# Shaping a minibinder against TsaE

The binder covers an exposed strand edge and the neighbouring helices of TsaE, a tRNA threonylcarbamoyladenosine biosynthesis protein from Gammaproteobacteria. Its first strand pairs with that edge through backbone hydrogen bonds.

Target sequence: MTDYQCFIADGMQMQAFGAKLALCCKQLSLLELQGDLGAGKTTLTRGFLRGLGVTGAVKSPTYTLVELYECVDMNIAHFDLYRLADPEELLFIGIEDYLADRLCIVEWPEKGQGVLPVADLECVISYDNEGRHLYFKAGSQAGQQALLQLQSVMLR

Starting binder, 63 residues: MRVYLILASSEETVQERKKQIVREAVEEEGYDEEAVTIDSFEEERDEDTGKPYWALQIIISKQ

Structure prediction before any mutation:
């Protein structure tokens, strides 16, 4: 079992890392991003989406719950559950339909506990002095394959 | 097996973090120095800004 961890010194590198991670996640349904306010969840997502060709501002959909992106090879749903009052609200919006045909990138996934399935890939972002530490945990075979691809992408 | 990636805007920062990771693996977790390998070390350019950054990937083999 591969243990994959990162130290990322600032926001520019966080976005660059996100773009590389995007190349590895084409087979995933659920990517969860955990971390305190300001840890870099949205910065990582911005880099991820830019790696798939998205231009323009990328903001966390804290009030709107979800923002959709149509990319060349895949569709993305970016969720922010910070303001979610009840995990069952996810059922009312049809989270199962989103998961069935695209990748869901979910910030604050603990707010959806009990309704969200096991993520293909979890990323925990914590503060490390001026930088950030990322710890990845795969919850599926697809998630494990994404980490193997990530190791290979960084090898070049 | 353990993989560590370090991304930073200076080579100096990357080398300092590498030393810390190697020290912790050898001194605190009991790995041999030979169990720690450099998997890759690259200077990259950010496509948006053109600014350089460095990427170092380390593998620590379990024994």
């Amino acid at each position: 079992m591969t243990d994959y961890q990162c130290f990322i010194a600032d926001g520019m590198q966080m976005q660059a890392f996100g773009a590389k991670l995007a190349l590895c996640c084409k087979q995933l349904s659920l990517l969860e991003l955990q971390g305190d306010l300001g840890a870099g969840k949205t910065t990582l997502t911005r880099g991820f989406l830019r790696g798939l060709g998205v231009t323009g501002a990328v903001k966390s959909p804290t009030y709107t719950l979800v923002e959709l992106y149509e990319c060349v090879d895949m569709n993305i749903a970016h969720f922010d559950l910070y303001r979610l009052a009840d995990p069952e609200e996810l059922l009312f919006i049809g989270i199962e339909d989103y998961l069935a045909d695209r990748l869901c990138i979910v910030e604050w996934p603990e707010k959806g506990q009990g309704v969200l399935p096991v993520a293909d890939l979890e990323c925990v972002i914590s503060y490390d002095n001026e930088g950030r530490h990322l710890y990845f945990k795969a919850g599926s075979q697809a998630g494990q394959q994404a980490l193997l691809q990530l190791q290979s992408v960084m090898l070049r | 097996m353990r993989v560590y990636l370090i991304l930073a805007s200076s080579e100096e920062t990357v080398q300092e973090r590498k030393k810390q990771i190697v020290r912790e693996a050898v001194e605190e977790e009991g790995y041999d120095e030979e169990a720690v390998t450099i998997d890759s070390f690259e200077e990259e350019r950010d496509e948006d800004t053109g600014k350089p950054y460095w990427a170092l990937q380390i593998i620590i083999s379990k024994q």

None of these binders has been made or assayed, so every structure and outcome is a prediction. Each candidate mutates the incumbent, the best design so far, and its mutations are kept only if it comes out ahead.

## 1. D48→E

Q: Binder loop residue D48 forms a salt bridge with target R50. What does D48→E do?

A: Predicted binding stays about the same. Glutamate makes the same bridge, so either acid apparently reaches.

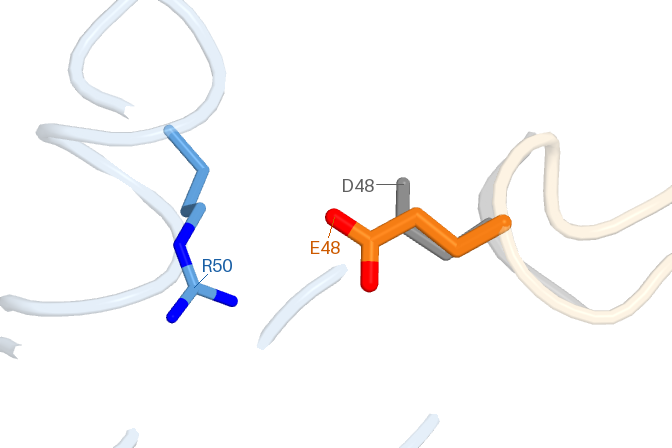
D48→E beside target R50, with the old side chain gray, the new one orange and target residues blue. Throughout, dashed lines are the polar contacts of just the one model drawn; the description keeps to bonds found in a majority of the models.

## 2. L5→F, L7→F

Q: On the binder's first strand, L5 touches target Y4, C6, F17 and M154, while L7 touches target I8, Q13 and F17. What if both become phenylalanine?

A: The candidate is predicted to bind far worse, and cannot be placed reliably. One or both rings may crowd the paired strands.

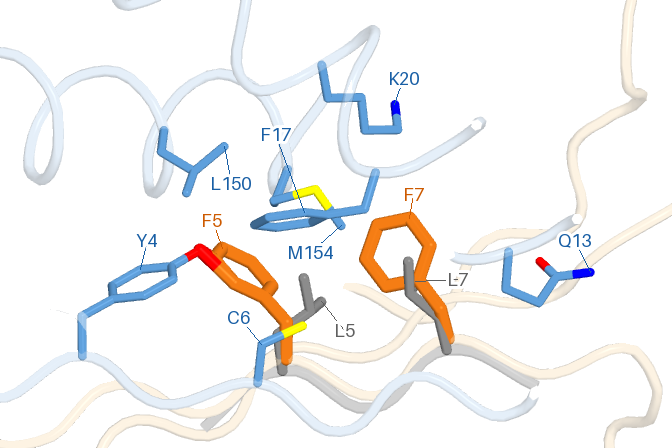
L5→F and L7→F among target Y4, C6, Q13, F17 and M154.

## 3. L5→W, R17→K, Y53→N, Q57→W

Q: Binder L5 sits against target F17 and M154. The binder's helical R17 meets target F7 and D128; on its third strand, Y53 touches target Q13 and A16, and Q57 hydrogen-bonds to target Y4 and Q151. How do these four mutations fare?

A: They come out far behind in the prediction. No dependable complex emerges; oversized tryptophans are a plausible cause, though none of the mutations is isolated.

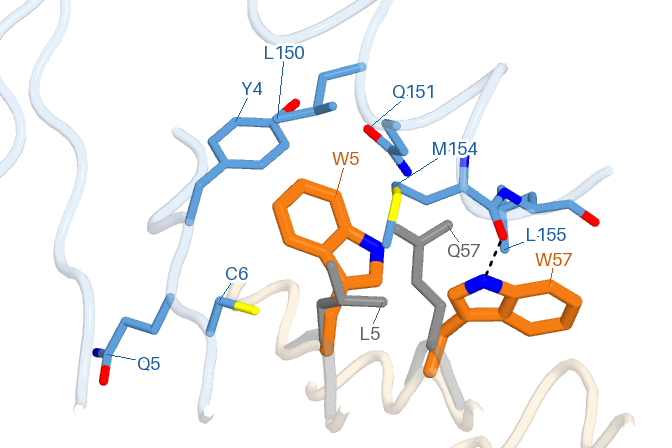
L5→W and Q57→W near target Y4, C6, Q151 and M154.

## 4. R2→E, Y4→F, L7→K, E42→Q

Q: Binder R2, Y4, L7 and E42 touch target D3, Q5, F17 and R156, respectively. What follows from changing all four?

A: Predicted binding is far worse, with the binder's position uncertain. Lysine in a greasy site may contribute, as may an acid facing target D3.

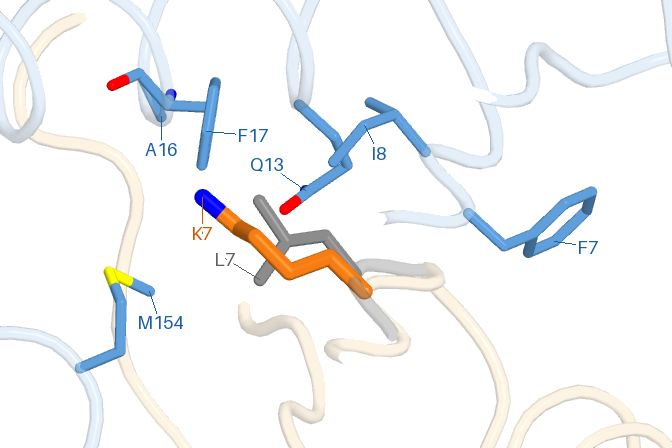
L7→K near target I8, Q13 and F17.

## 5. E44→Q

Q: E44, on the binder's second strand, grazes target K20 and R156. Does E44→Q matter?

A: The prediction is roughly a tie. Glutamine hydrogen-bonds to target K20 while binder E42 loses touch with target R156, perhaps an even trade.

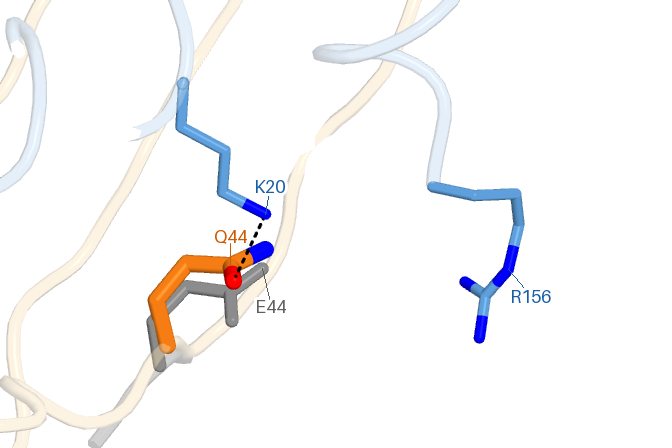
E44→Q with target K20 and R156.

## 6. Y4→F, Q57→N

Q: Binder Y4 rests on target Q5, and binder Q57 bonds to target Y4 and the backbone of target Q151. What if the first loses its hydroxyl and the second is shortened?

A: The pair is predicted to bind worse and has no trustworthy placement. Asparagine may fall short of glutamine's partners, though this candidate cannot separate the mutations.

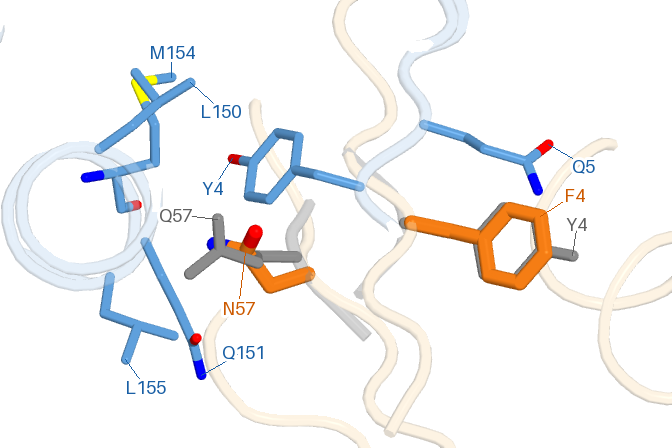
Q57→N and Y4→F with target Y4, Q5, Q151 and M154.

## 7. D46→Y

Q: D46, on the binder's second strand, touches target M12. What does a tyrosine bring?

A: The candidate comes out about level in the prediction. The ring covers target M12, Q13 and A16, and binder A8 gains a backbone hydrogen bond to target Q13. Losing the bridge to target R50 may offset this.

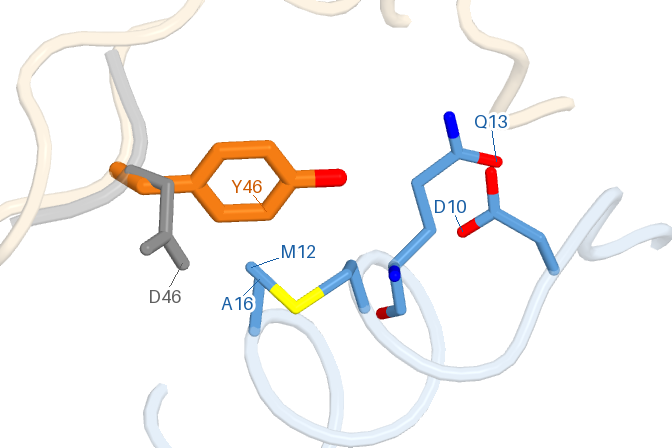
D46→Y beside target M12, Q13 and A16.

## 8. V3→L

Q: V3, on the binder's pairing strand, lies against target T2, Y4 and Q151. How does leucine compare?

A: It is predicted to bind worse. Leucine keeps those partners, while elsewhere a bridge to target D3 appears and the one to target R50 goes. The contacts offer no clear explanation.

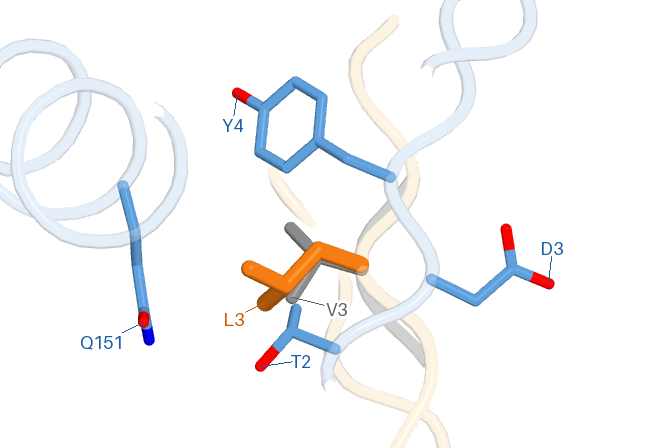
V3→L among target T2, D3, Y4 and Q151.

## 9. A8→L, I59→L

Q: In the binder's sheet, A8 brushes target A9 and Q13, and I59 brushes target Q151. What do two leucines do?

A: They fall far behind in the prediction, leaving no reliable complex. Such faint original contacts explain little; crowding or disturbed binder folding is possible.

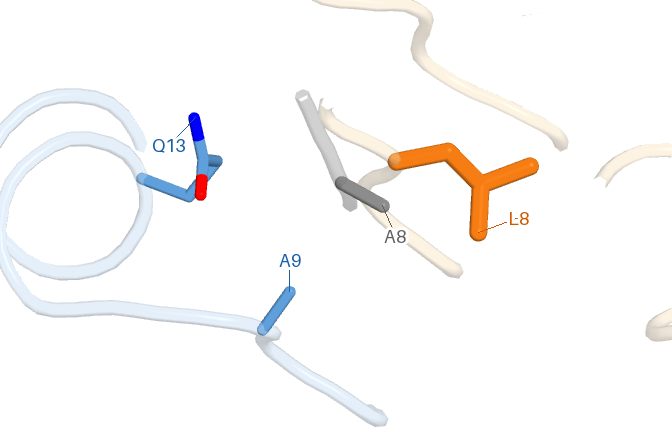
A8→L, laid onto the earlier design's pose, near target A9 and Q13.

## 10. Y4→F, S9→A, Q15→L, R17→E

Q: Binder Y4 touches target Q5, and binder loop residue S9 skims target D10 and Q13. In the binder's helix, Q15 has no lasting partner, while R17 touches target F7 and bridges to target D128. Where does this set land?

A: It comes out ahead in the prediction and becomes the incumbent. Binder F4 and E17 still touch target Q5 and F7, respectively, and binder R2 gains a bridge to target D3. Yet E17 now faces the like charge of target D128, and some packing on target I8 and M12 disappears. The contacts leave the gain largely unexplained.

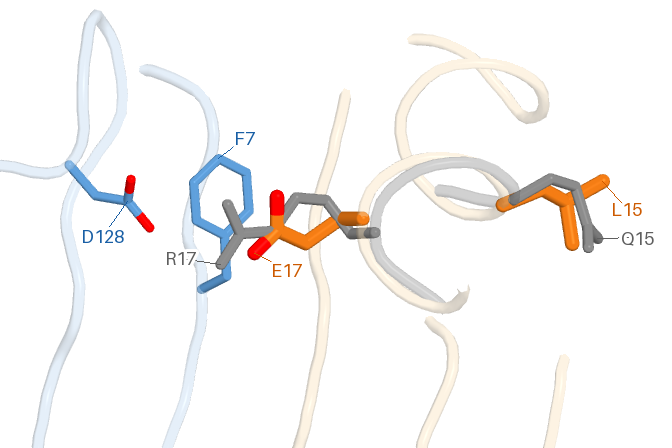
R17→E and Q15→L with target F7 and D128.

## 11. I6→K

Q: I6, on the binder's first strand, leans on target F7. What happens with lysine?

A: The candidate is predicted to bind worse. The binder sits differently and lysine finds no stable partner, suggesting that isoleucine helps seat this strand.

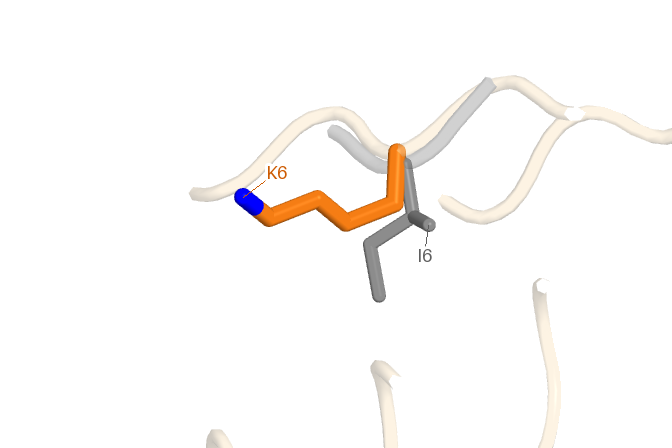
I6→K, with the old binder laid onto the new pose and no target residue near enough to draw.

## 12. Q20→R, D48→E

Q: Binder helix residue Q20 has no consistent target contact, and binder D48 now only grazes target R50. What comes of mutating both?

A: This candidate is predicted to bind better and takes over as incumbent. Binder R20 bridges to target D128, binder E48 bridges to target R50, and binder E17 no longer sits close to that aspartate. Binder R2 and F4 also pack more widely along the target strand. Charge pairing probably helps, and since D48→E was neutral earlier, arginine may matter more.

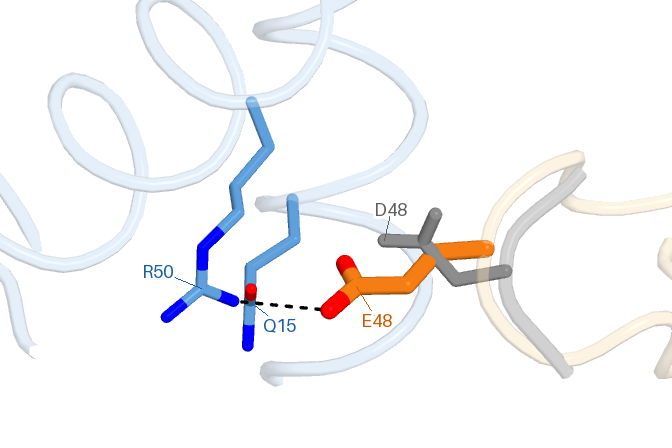
D48→E with target Q15 and R50.

## 13. I6→A

Q: Binder I6 now makes only glancing contact with target F7. What does trimming it to alanine do?

A: It comes out behind in the prediction. Alanine touches target F7, but contacts with target Q5, H133 and Q151 are lost elsewhere, and binder E17 again nears target D128. Isoleucine may work by positioning its neighbours.

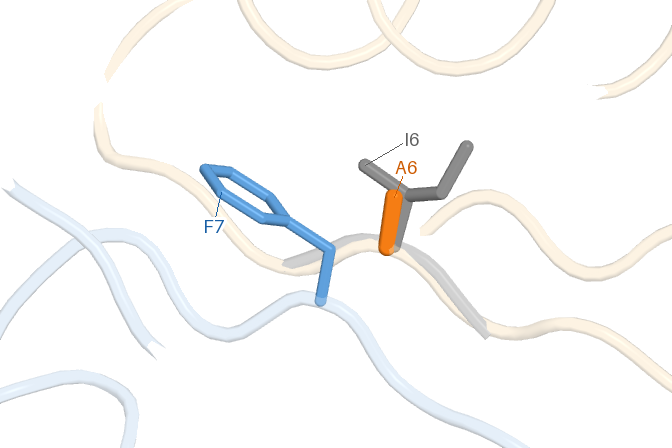
I6→A beside target F7.

## 14. E42→K

Q: E42, on the binder's second strand, lies against target R156. What does reversing its charge do?

A: The lysine version is predicted to bind better and is the new incumbent. It keeps the packing and adds a hydrogen bond to the backbone of target R156. That residue ends the chain, so its carboxylate may welcome a positive charge.

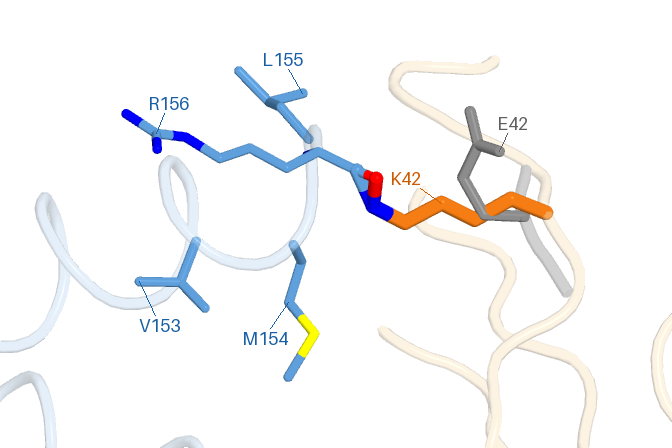
E42→K near target M154, L155 and R156.

## 15. D39→Q, E47→A

Q: Binder strand residue D39 hydrogen-bonds to target Q151 and touches target L155; binder loop residue E47 has no regular partner. What if both acids go?

A: The prediction hardly moves. Glutamine preserves both interactions, suggesting that the charge is dispensable.

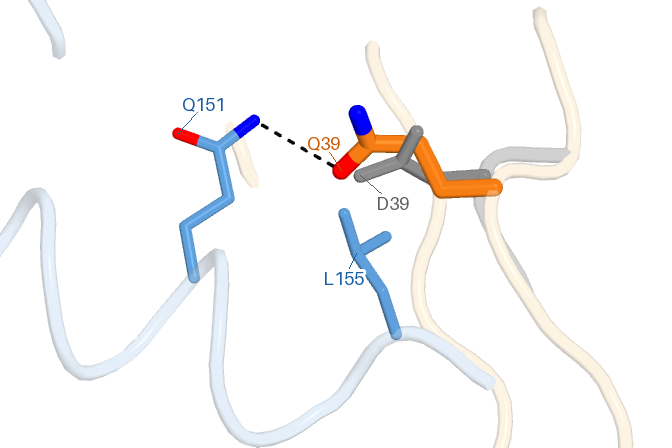
D39→Q with target Q151 and L155.

## 16. Q57→A

Q: Binder Q57 hydrogen-bonds to target Y4 and Q151 and rests against target M154. How does alanine fare?

A: It is predicted to bind far worse. Alanine merely brushes target L155, and other binder residues lose contacts with target F17, K20 and Q151. Glutamine's reach and amide seem to anchor this region.

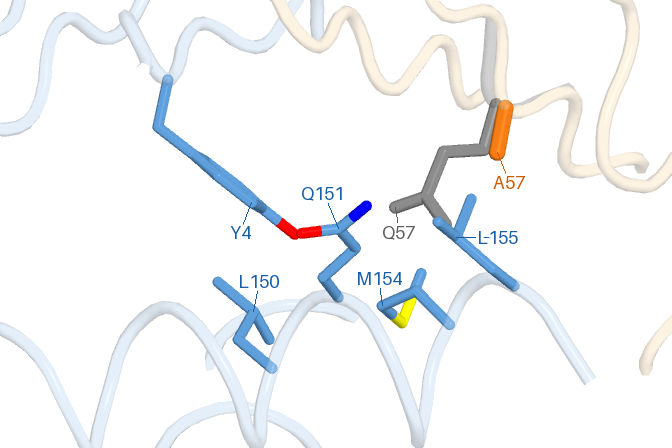
Q57→A among target Y4, Q151, M154 and L155.

## 17. R2→K, K18→A

Q: Binder R2 bridges to target D3 and touches target Q5; binder helix residue K18 has no sustained target contact. What do these mutations change?

A: The prediction puts them far behind. Binder K2 still touches target D3 but loses the bridge and target Q5. Arginine's broad charged tip may matter, though K18→A could also affect the binder's helix.

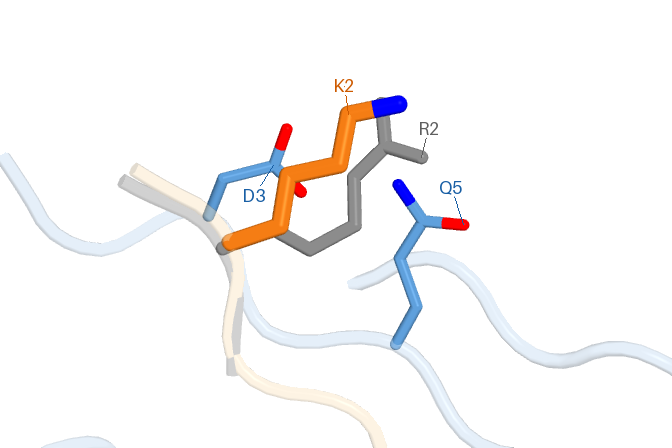
R2→K with target D3 and Q5.

## 18. T49→S

Q: Binder loop residue T49 skims target M12. What does removing its methyl do?

A: Predicted binding is essentially unchanged. Serine makes the same light contact, as befits a peripheral position.

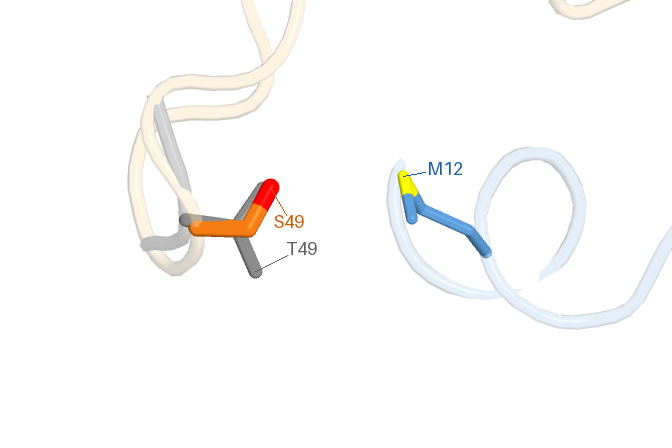
T49→S beside target M12.

## 19. R2→E, E17→V, K42→D, E48→W

Q: Binder R2 and E48 bridge to target D3 and R50, respectively; binder E17 touches target F7, and binder K42 bonds to target R156. How does this combination compare?

A: It is predicted to bind worse. Binder V17 and W48 keep their neighbours, but both bridges and the hydrogen bond vanish, and binder E2 faces acidic target D3. Lost charge pairing is the likely cost.

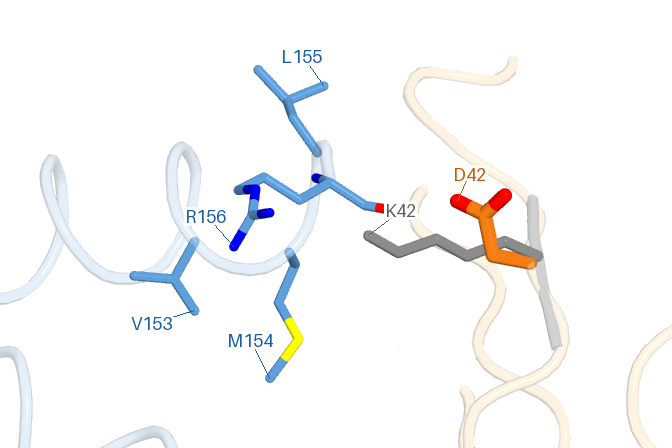
K42→D near target L155 and R156.

## The final design

Candidate 14 is best overall and is predicted to bind far better than the start. It carries Y4→F, S9→A, Q15→L, R17→E, Q20→R, E42→K and D48→E.

Final sequence: MRVFLILAASEETVLEEKKRIVREAVEEEGYDEEAVTIDSFKEERDEETGKPYWALQIIISKQ

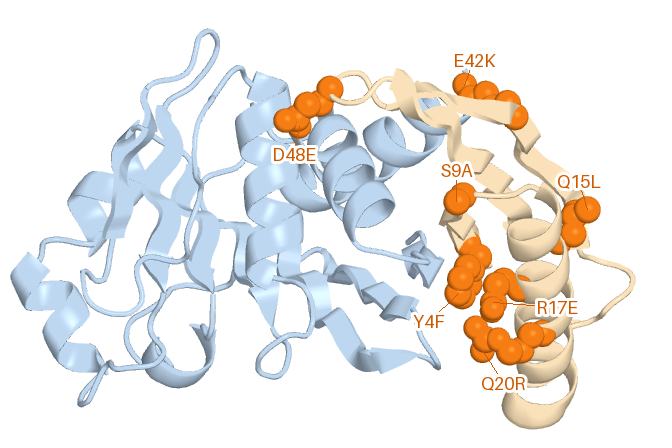
The final complex, with the target pale blue, the binder pale orange and mutated side chains as orange spheres.

## What TsaE wants from a binder

The predictions favor a paired strand with aliphatic V3, L5 and L7 against target Y4, F17 and M154, supported by binder I6 and an aromatic F4. Binder Q57 supplies a long amide that reaches target Y4 and Q151.

Around that core, they favor binder arginines at 2 and 20 facing target D3 and D128, lysine at 42 for the backbone of target R156, and an acid at 48 facing target R50. Of these, only the lysine's benefit is isolated. Binder positions 39, 44, 46, 47 and 49 tolerate the mutations tried.

In the binder, the predictions disfavor leucine at 3, lysine or alanine at 6, and truncation at 57. Combined mutations also caution against aromatics at 5 or 7, charge at 7, and replacing R2.